# Editing a minibinder against a GntR-type helix-turn-helix protein

The target is an HTH gntR-type domain-containing protein from an unclassified Candidatus Omnitrophota bacterium. GntR-type helix-turn-helix domains typically bind DNA.

Target sequence: MINFSIKFQSGVPIYEQIIYAVKKAIVSEQLRPGDTFPSVRELSKDLRINPNTAQKVIAHLVREKLLIIKPGIGSVVSELKEATDLQRKEILDTEIEKLVVEAKRLLINKKEVIDAVKSHWNLDNEE

The binder has 65 residues and starts as: GLSPKQQDKAYNLIAIIAVKYPEYLDDELMDKFFNEARDYAEEQGGKIDEAMIEKFFFEFLERNQ

Co-folded model of the target and the binder:
Amino acid sequence: MINFSIKFQSGVPIYEQIIYAVKKAIVSEQLRPGDTFPSVRELSKDLRINPNTAQKVIAHLVREKLLIIKPGIGSVVSELKEATDLQRKEILDTEIEKLVVEAKRLLINKKEVIDAVKSHWNLDNEE
Amino acid sequence: GLSPKQQDKAYNLIAIIAVKYPEYLDDELMDKFFNEARDYAEEQGGKIDEAMIEKFFFEFLERNQ
């Protein structure tokens, strides 16, 4: 049984929403390294999604090294690891640039963006 | 059909192979591979291992390229 809630919204692929919810649960320590993660069958049943979607979720999380599949046991939550150089560049250069361009286009000033980042960084641990 | 334990084993092996070779599967091919590999596991009566799924994976790639 999944011990974190997911409220699906229309217009976003279901598997992307599940992946994001799992990432949030990991960074908030609701899912800890070594915890068992539901099998494809259990995930499909618990979330009422087809097995293909559930399998895509697990494969994606393993590819991102958030889960490890242990033979005979199933999926287990991994230890968090420091970003590779490529992962750092993706976040700090590519995604931040996209954010800044859109913020400037909407006339959102730098202070507002920085304050929002600080707020989300601190509030994720309290929610 | 396969028992719940056999299904879990098959799904895990299929996922292991899919993530072992990420450069070969986009989302559409991954969906197709998952469907065909699950059918293959059923045809084998759940008697599968990593080597069998890996062989199936590369045969699947040849059929789809």
């Amino acid at each position: 049984m999944i011990n974190f809630s997911i409220k699906f919204q229309s217009g976003v692929p279901i598997y992307e929403q599940i992946i994001y919810a799992v990432k949030k649960a990991i960074v908030s320590e609701q899912l800890r390294p070594g915890d068992t993660f539901p099998s494809v069958r259990e995930l499909s049943k618990d979330l009422r999604i087809n097995p293909n979607t559930a399998q895509k979720v697990i494969a994606h999380l393993v590819r991102e090294k958030l889960l490890i599949i242990k033979p005979g046991i199933g999926s287990v939550v991994s230890e968090l690891k420091e970003a590779t150089d490529l992962q750092r560049k993706e976040i700090l250069d590519t995604e931040i640039e996209k954010l800044v361009v859109e913020a400037k286009r909407l006339l959102i000033n730098k202070k507002e963006v920085i304050d929002a980042v600080k707020s989300h960084w601190n509030l994720d641990n309290e929610e | 059909g396969l028992s719940p334990k056999q299904q879990d084993k098959a799904y895990n092996l299929i996922a292991i192979i899919a993530v072992k070779y990420p450069e070969y599967l986009d989302d559409e091919l991954m969906d197709k591979f998952f469907n065909e590999a699950r059918d293959y596991a059923e045809e084998q009566g759940g008697k599968i291992d990593e080597a069998m799924i890996e062989k199936f994976f590369f045969e699947f790639l040849e059929r789809n390229q």

The site on the target comprises helical residues V40, R41, P51, N52, Q55, K56, I58, A59, V62 and R63, strand residues I69 and G74, and loop residue S39. The binder meets it mainly through its first two helices.

All structures and outcomes here are computed, not measured in the laboratory. Each candidate is compared with the parent sequence, the best design up to that point.

## D31F

D31F is predicted to be neutral. On binder helix 2, D31 forms a salt bridge with target K56, which phenylalanine cannot do. The candidate has no reliable pose, so the tie says little about that bridge. The parent sequence is kept.

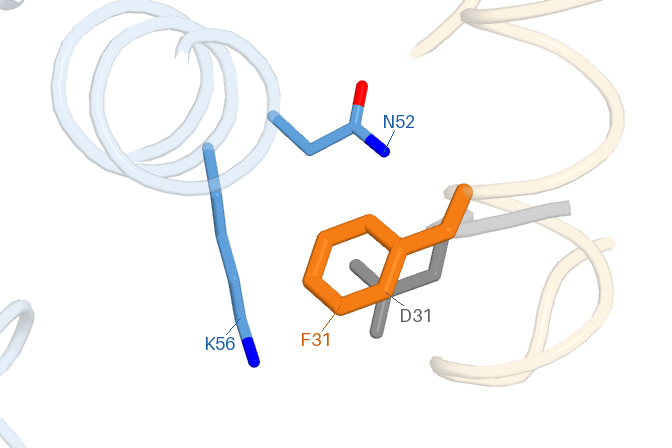
D31F near target N52 and K56, with the old side chain gray, the new one orange and target residues blue. In every panel, a dashed line is a polar contact in that particular model; the text counts only contacts that most of the models share.

## P4A + N12A

With P4A + N12A, the modelled interface is about unchanged. Both positions lie on binder helix 1. A4 rests against target R41 as proline does, while A12 only grazes target I69, where asparagine packs. The fuller contact appears dispensable here, but neither edit is kept.

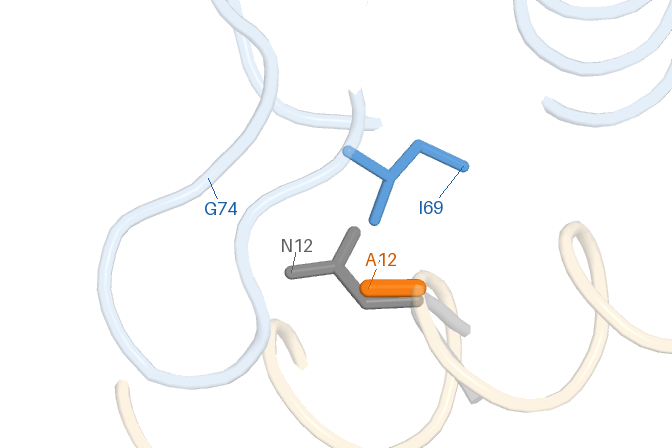
N12A beside target I69 and G74.

## I14M + D39E + K55R

I14M + D39E + K55R is expected to leave binding much the same. Binder residue 14 skims target Q55 before and after, and binder positions 39 and 55, on helices 2 and 3, make no lasting target contact. Binder Y11 loses its backbone hydrogen bond to target Q55 at no evident net cost. The parent sequence stays.

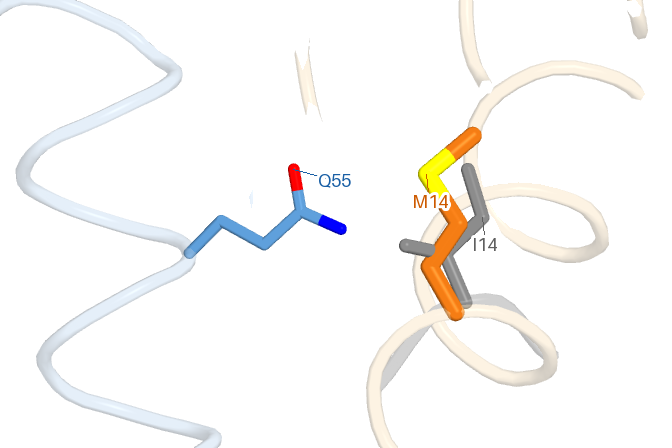
I14M beside target Q55.

## A15F + F34L

A15F + F34L is predicted to be deleterious and is dropped. In the parent sequence, A15 on helix 1 lightly touches target Q55 and I69, and F34 on helix 2 lies against target Q55 and K56. The candidate cannot be placed with confidence. Crowding at 15, lost aromatic surface at 34, or both could be responsible.

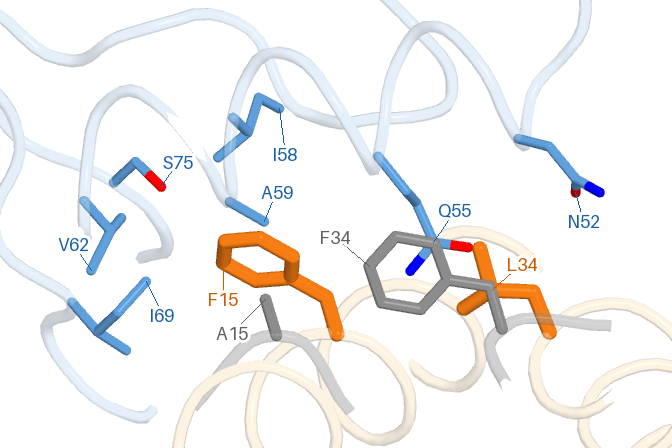
A15F + F34L among target N52, Q55, I58, A59, V62 and I69.

## D31G + N35Y

D31G + N35Y is computed to be neither favorable nor unfavorable. Binder G31 trades the salt bridge with target K56 for a backbone hydrogen bond to target N52, which Y35, like the asparagine before it, only brushes. Binder Q7 also settles against target R41. These changes may offset one another, and the edits are not retained.

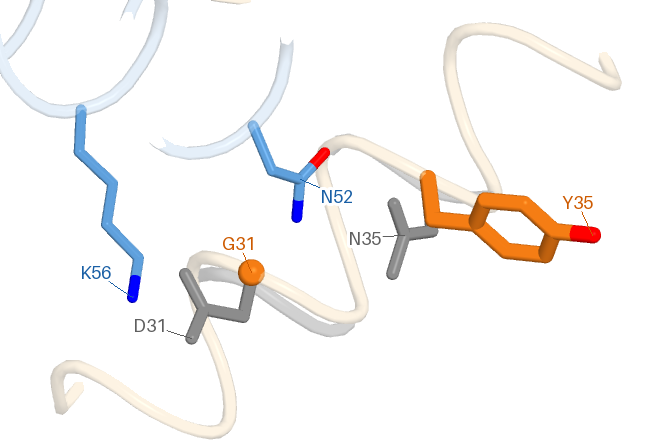
D31G + N35Y near target N52 and K56.

## Q7D + Y11L + V19Q

Q7D + Y11L + V19Q is expected to give a weaker binder. Along helix 1 of the parent sequence, Q7 grazes target R41, Y11 contacts target V40 and Q55, and V19 sits against target A59, V62 and R63. A polar glutamine may suit that largely nonpolar patch poorly, but the pose is uncertain and no edit can be singled out. All are discarded.

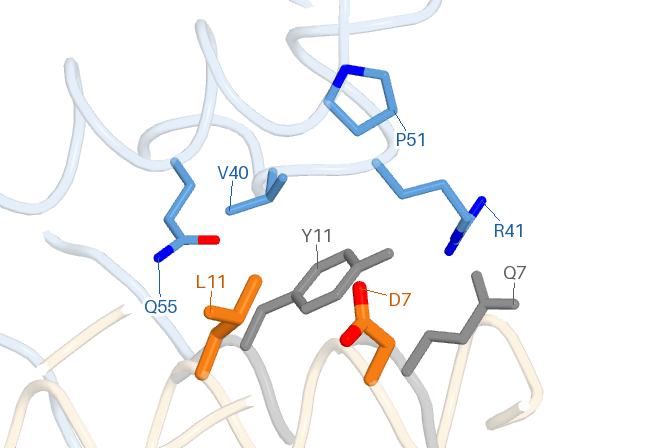
Y11L and Q7D near target V40, R41, P51 and Q55.

## N12M + I16V + P22L

N12M + I16V + P22L is predicted to be neutral. Binder M12 reaches target G74 as well as I69, V16 keeps the I69 contact, and L22, in a loop, still meets target R63. Binder M30 and F34 add packing against target K56 and N52, respectively. The extra contact brings no clear advantage, so the parent sequence stands.

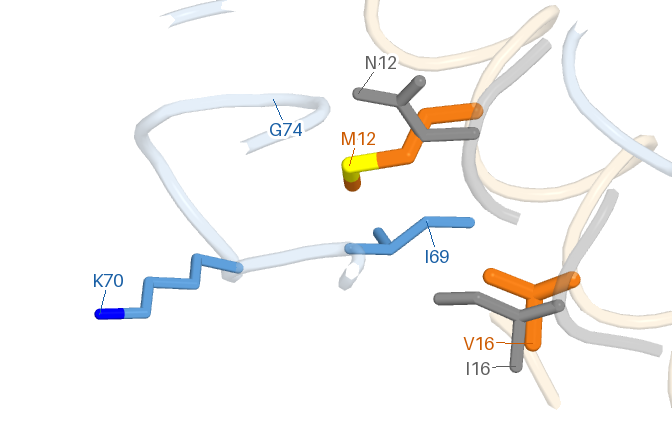
N12M + I16V beside target I69, K70 and G74.

## A15F

Alone, A15F is predicted to diminish binding. The binder's alanine sits close to target Q55 and I69, and with phenylalanine no dependable pose emerges. The ring is probably too large for the space. This edit, which is rejected, could account for the earlier loss with F34L, though that does not show F34L to be harmless.

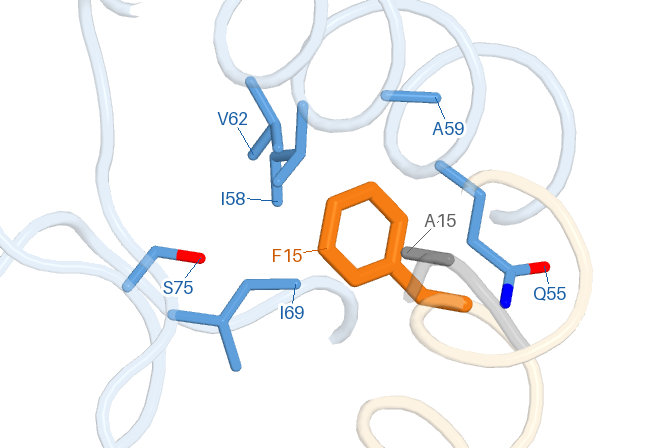
A15F among target Q55, I58, A59, V62 and I69.

## I14Y + V19I + D31Y

The modelled interface deteriorates with I14Y + V19I + D31Y. The edits enlarge binder side chains near target Q55, the A59/V62/R63 patch and K56, respectively, and remove the charge that pairs with K56. Added bulk may be the problem, but without a trustworthy pose the cause stays open. None carries forward.

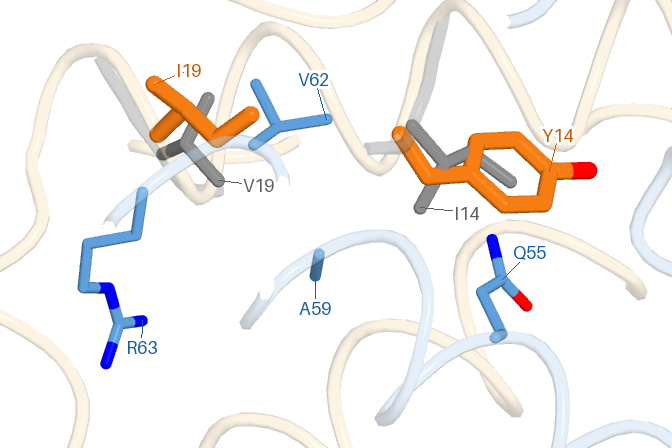
V19I and I14Y, laid onto the earlier design's pose, near target Q55, A59, V62 and R63.

## Y11D + I14N + N35D

Y11D + I14N + N35D is expected to give a much stronger binder. Binder D11 retains tyrosine's packing against target V40 and Q55 and the backbone hydrogen bond to Q55, while N14 still only skims Q55. D35 turns a glancing contact with target N52 into a hydrogen bond.

A carboxylate is a good acceptor for an asparagine amide, and added negative charge may suit a site bearing R41 and K56. The individual contributions are not separated here. This candidate becomes the parent sequence.

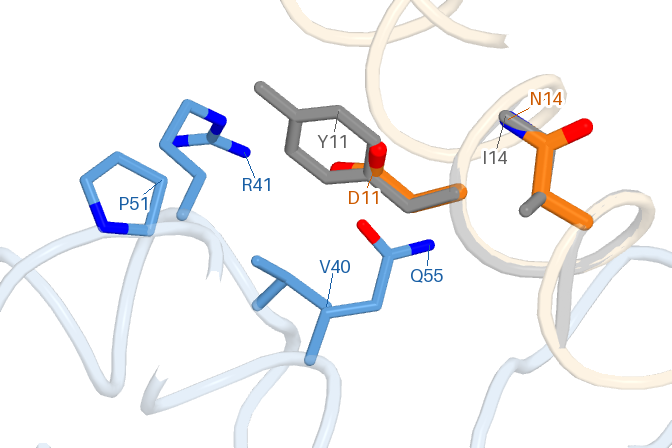
Y11D and I14N near target V40, R41, P51 and Q55.

## V19I + F34L

V19I + F34L is computed to be strongly unfavorable. Binder I19 keeps target A59 and V62 but loses R63, and L34 shifts from target Q55 and K56 to N52 and Q55. Binder D11's packing and R38's hydrogen bond with Q55 also disappear. Shape seems to matter as well as hydrophobicity, though either edit could be at fault. Both are dropped.

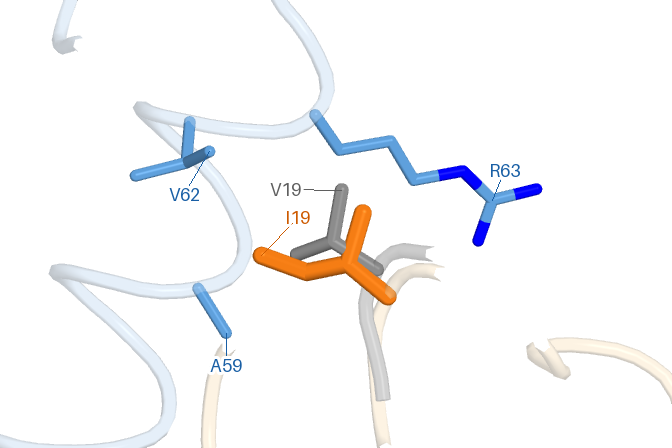
V19I against target A59, V62 and R63.

## D31L + R38P

D31L + R38P is predicted to diminish binding sharply. Binder L31 still touches target K56 but cannot form the salt bridge. P38 loses arginine's hydrogen bonds to target N52 and Q55, and binder D11 no longer packs against Q55. Proline may also distort helix 2. Since earlier edits at 31 could be neutral, R38P is the likelier cause, though it is not isolated. The parent sequence is kept.

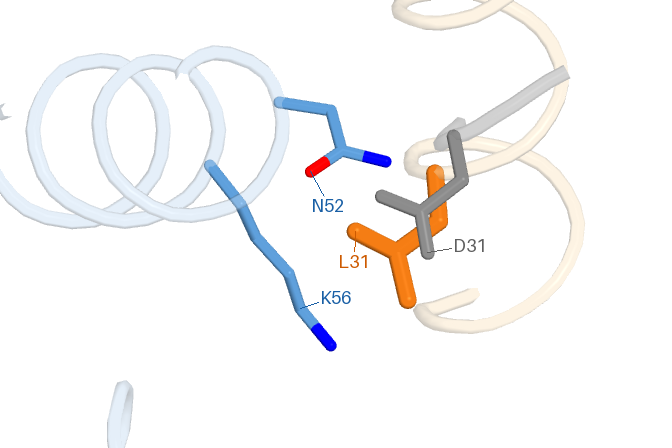
D31L near target N52 and K56.

## F34K

F34K is expected to give a far weaker binder and is rejected. The binder's ring lies across target Q55 and K56, whereas the lysine candidate finds no convincing pose. Lysine probably cannot replace that broad nonpolar surface, and its charge may be repelled by K56.

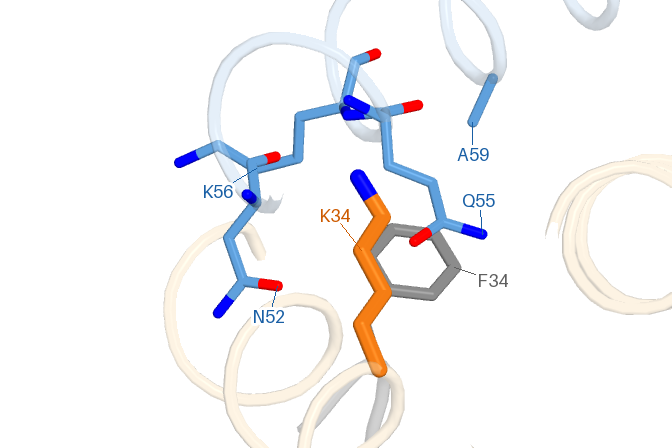
F34K, laid onto the earlier design's pose, near target N52, Q55, K56 and A59.

## N14I

The modelled interface improves with N14I, which restores the starting residue and enters the parent sequence. Either side chain only grazes target Q55. Elsewhere, binder D27 gains a salt bridge with target K56 and F34 gains packing against target N52, while D11's packing and R38's hydrogen bond with Q55 are lost.

The local contact does not explain the gain, though isoleucine may support helix 1 better than asparagine. The earlier advance therefore probably came from Y11D, N35D or both.

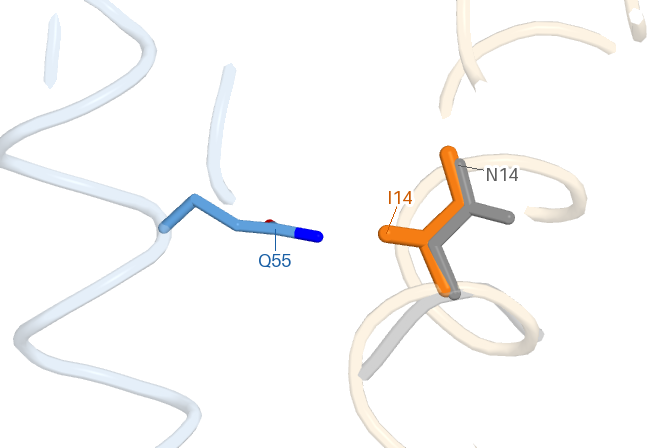
N14I beside target Q55.

## A15T + A37S

A15T + A37S is predicted to be beneficial, and both edits carry forward. Where alanine makes only slight contact, binder T15 hydrogen-bonds to target Q55 and packs against target A59 and I69. Binder R38 regains its bond to Q55, while position 37, on helix 2, stays out of steady contact.

Threonine offers a hydroxyl for the amide and a methyl for the nonpolar neighbors, without phenylalanine's bulk. It is the likelier contributor, although it is not tested alone.

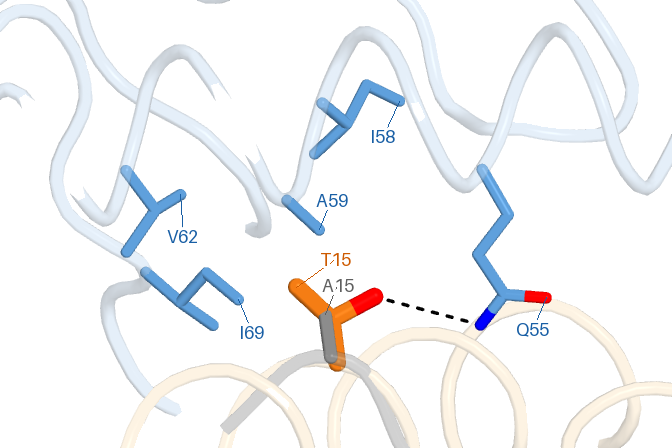
A15T among target Q55, I58, A59, V62 and I69.

## T15V + D27A + F34E

With T15V + D27A + F34E, the modelled interface deteriorates greatly. Binder V15 packs against target Q55, I58, A59 and I69 but lacks the hydroxyl that bonds to Q55. A27 loses the salt bridge with target K56, and E34 loses K56 packing despite its complementary charge. Binder I14 gains packing against Q55. The added packing apparently cannot offset the losses, and the edits are discarded together.

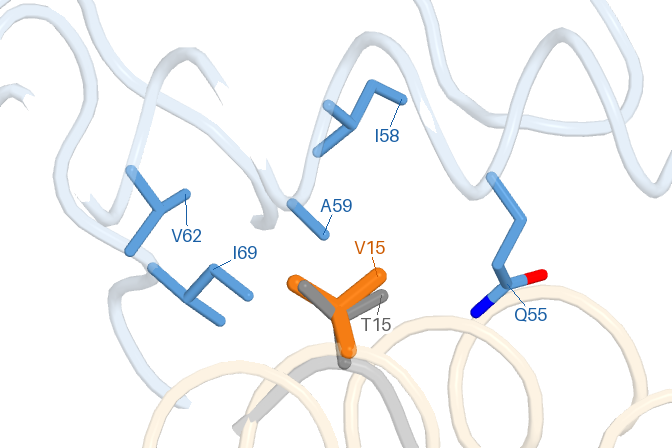
T15V among target Q55, I58, A59, V62 and I69.

## R38K

R38K is predicted to be neutral. Binder K38 keeps the hydrogen bond to target Q55 but not the one to N52. Lysine's amine spans less than arginine's guanidinium group yet seems sufficient, perhaps because binder D35 also engages N52. The parent sequence retains arginine.

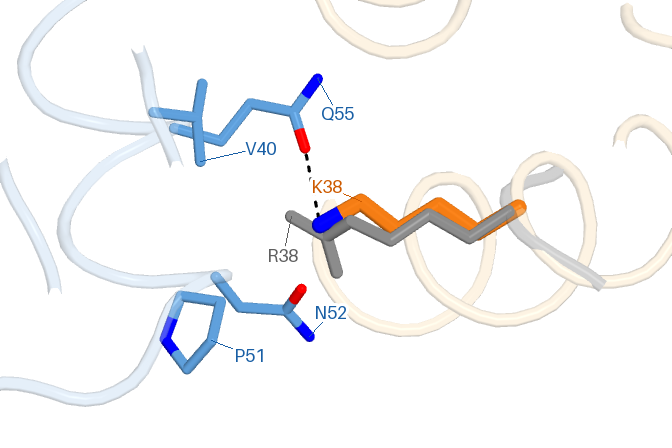
R38K near target V40, P51, N52 and Q55.

## The resulting design

The best design carries Y11D + A15T + N35D + A37S. Its modelled interface is confident, and it is predicted to bind far better than the starting design.

Final sequence: GLSPKQQDKADNLITIIAVKYPEYLDDELMDKFFDESRDYAEEQGGKIDEAMIEKFFFEFLERNQ

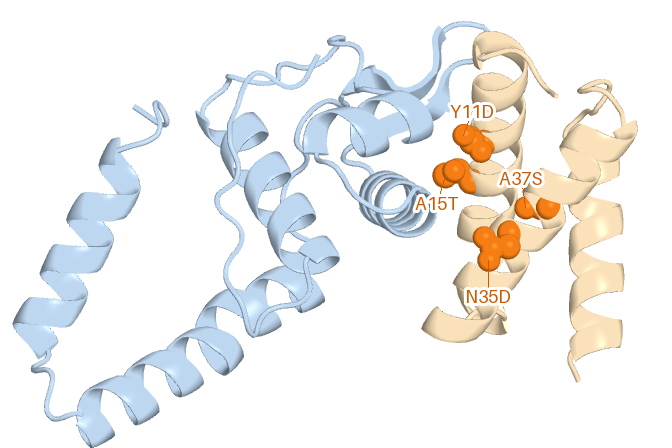
The whole final complex, with the target pale blue, the binder pale orange and side chains that differ from the start as orange spheres.

## What this target wants from a binder

On binder helix 1, the predictions favor a small side chain at 15, with threonine able to bond to target Q55 while packing against A59 and I69. They favor isoleucine over asparagine at 14, and keeping valine at 19 against target A59, V62 and R63, although edits at 19 occur only in combinations. Binder positions 4, 12, 16 and 22 appear more tolerant.

On helix 2, they favor phenylalanine at 34, across target N52, Q55 and K56, and a long hydrogen-bond donor at 38, either arginine or lysine. The favored design is also acidic toward this basic site: binder D8 pairs with target R41, D27 and D31 pair with K56, D35 bonds to N52, and D11 lies against V40. None of these aspartates is shown to be essential alone.

The predictions most directly disfavor phenylalanine at binder position 15 and lysine at 34. With less certainty, they argue against proline at 38, leucine or glutamate at 34, and trading polar contacts with target Q55 and K56 for extra nonpolar packing.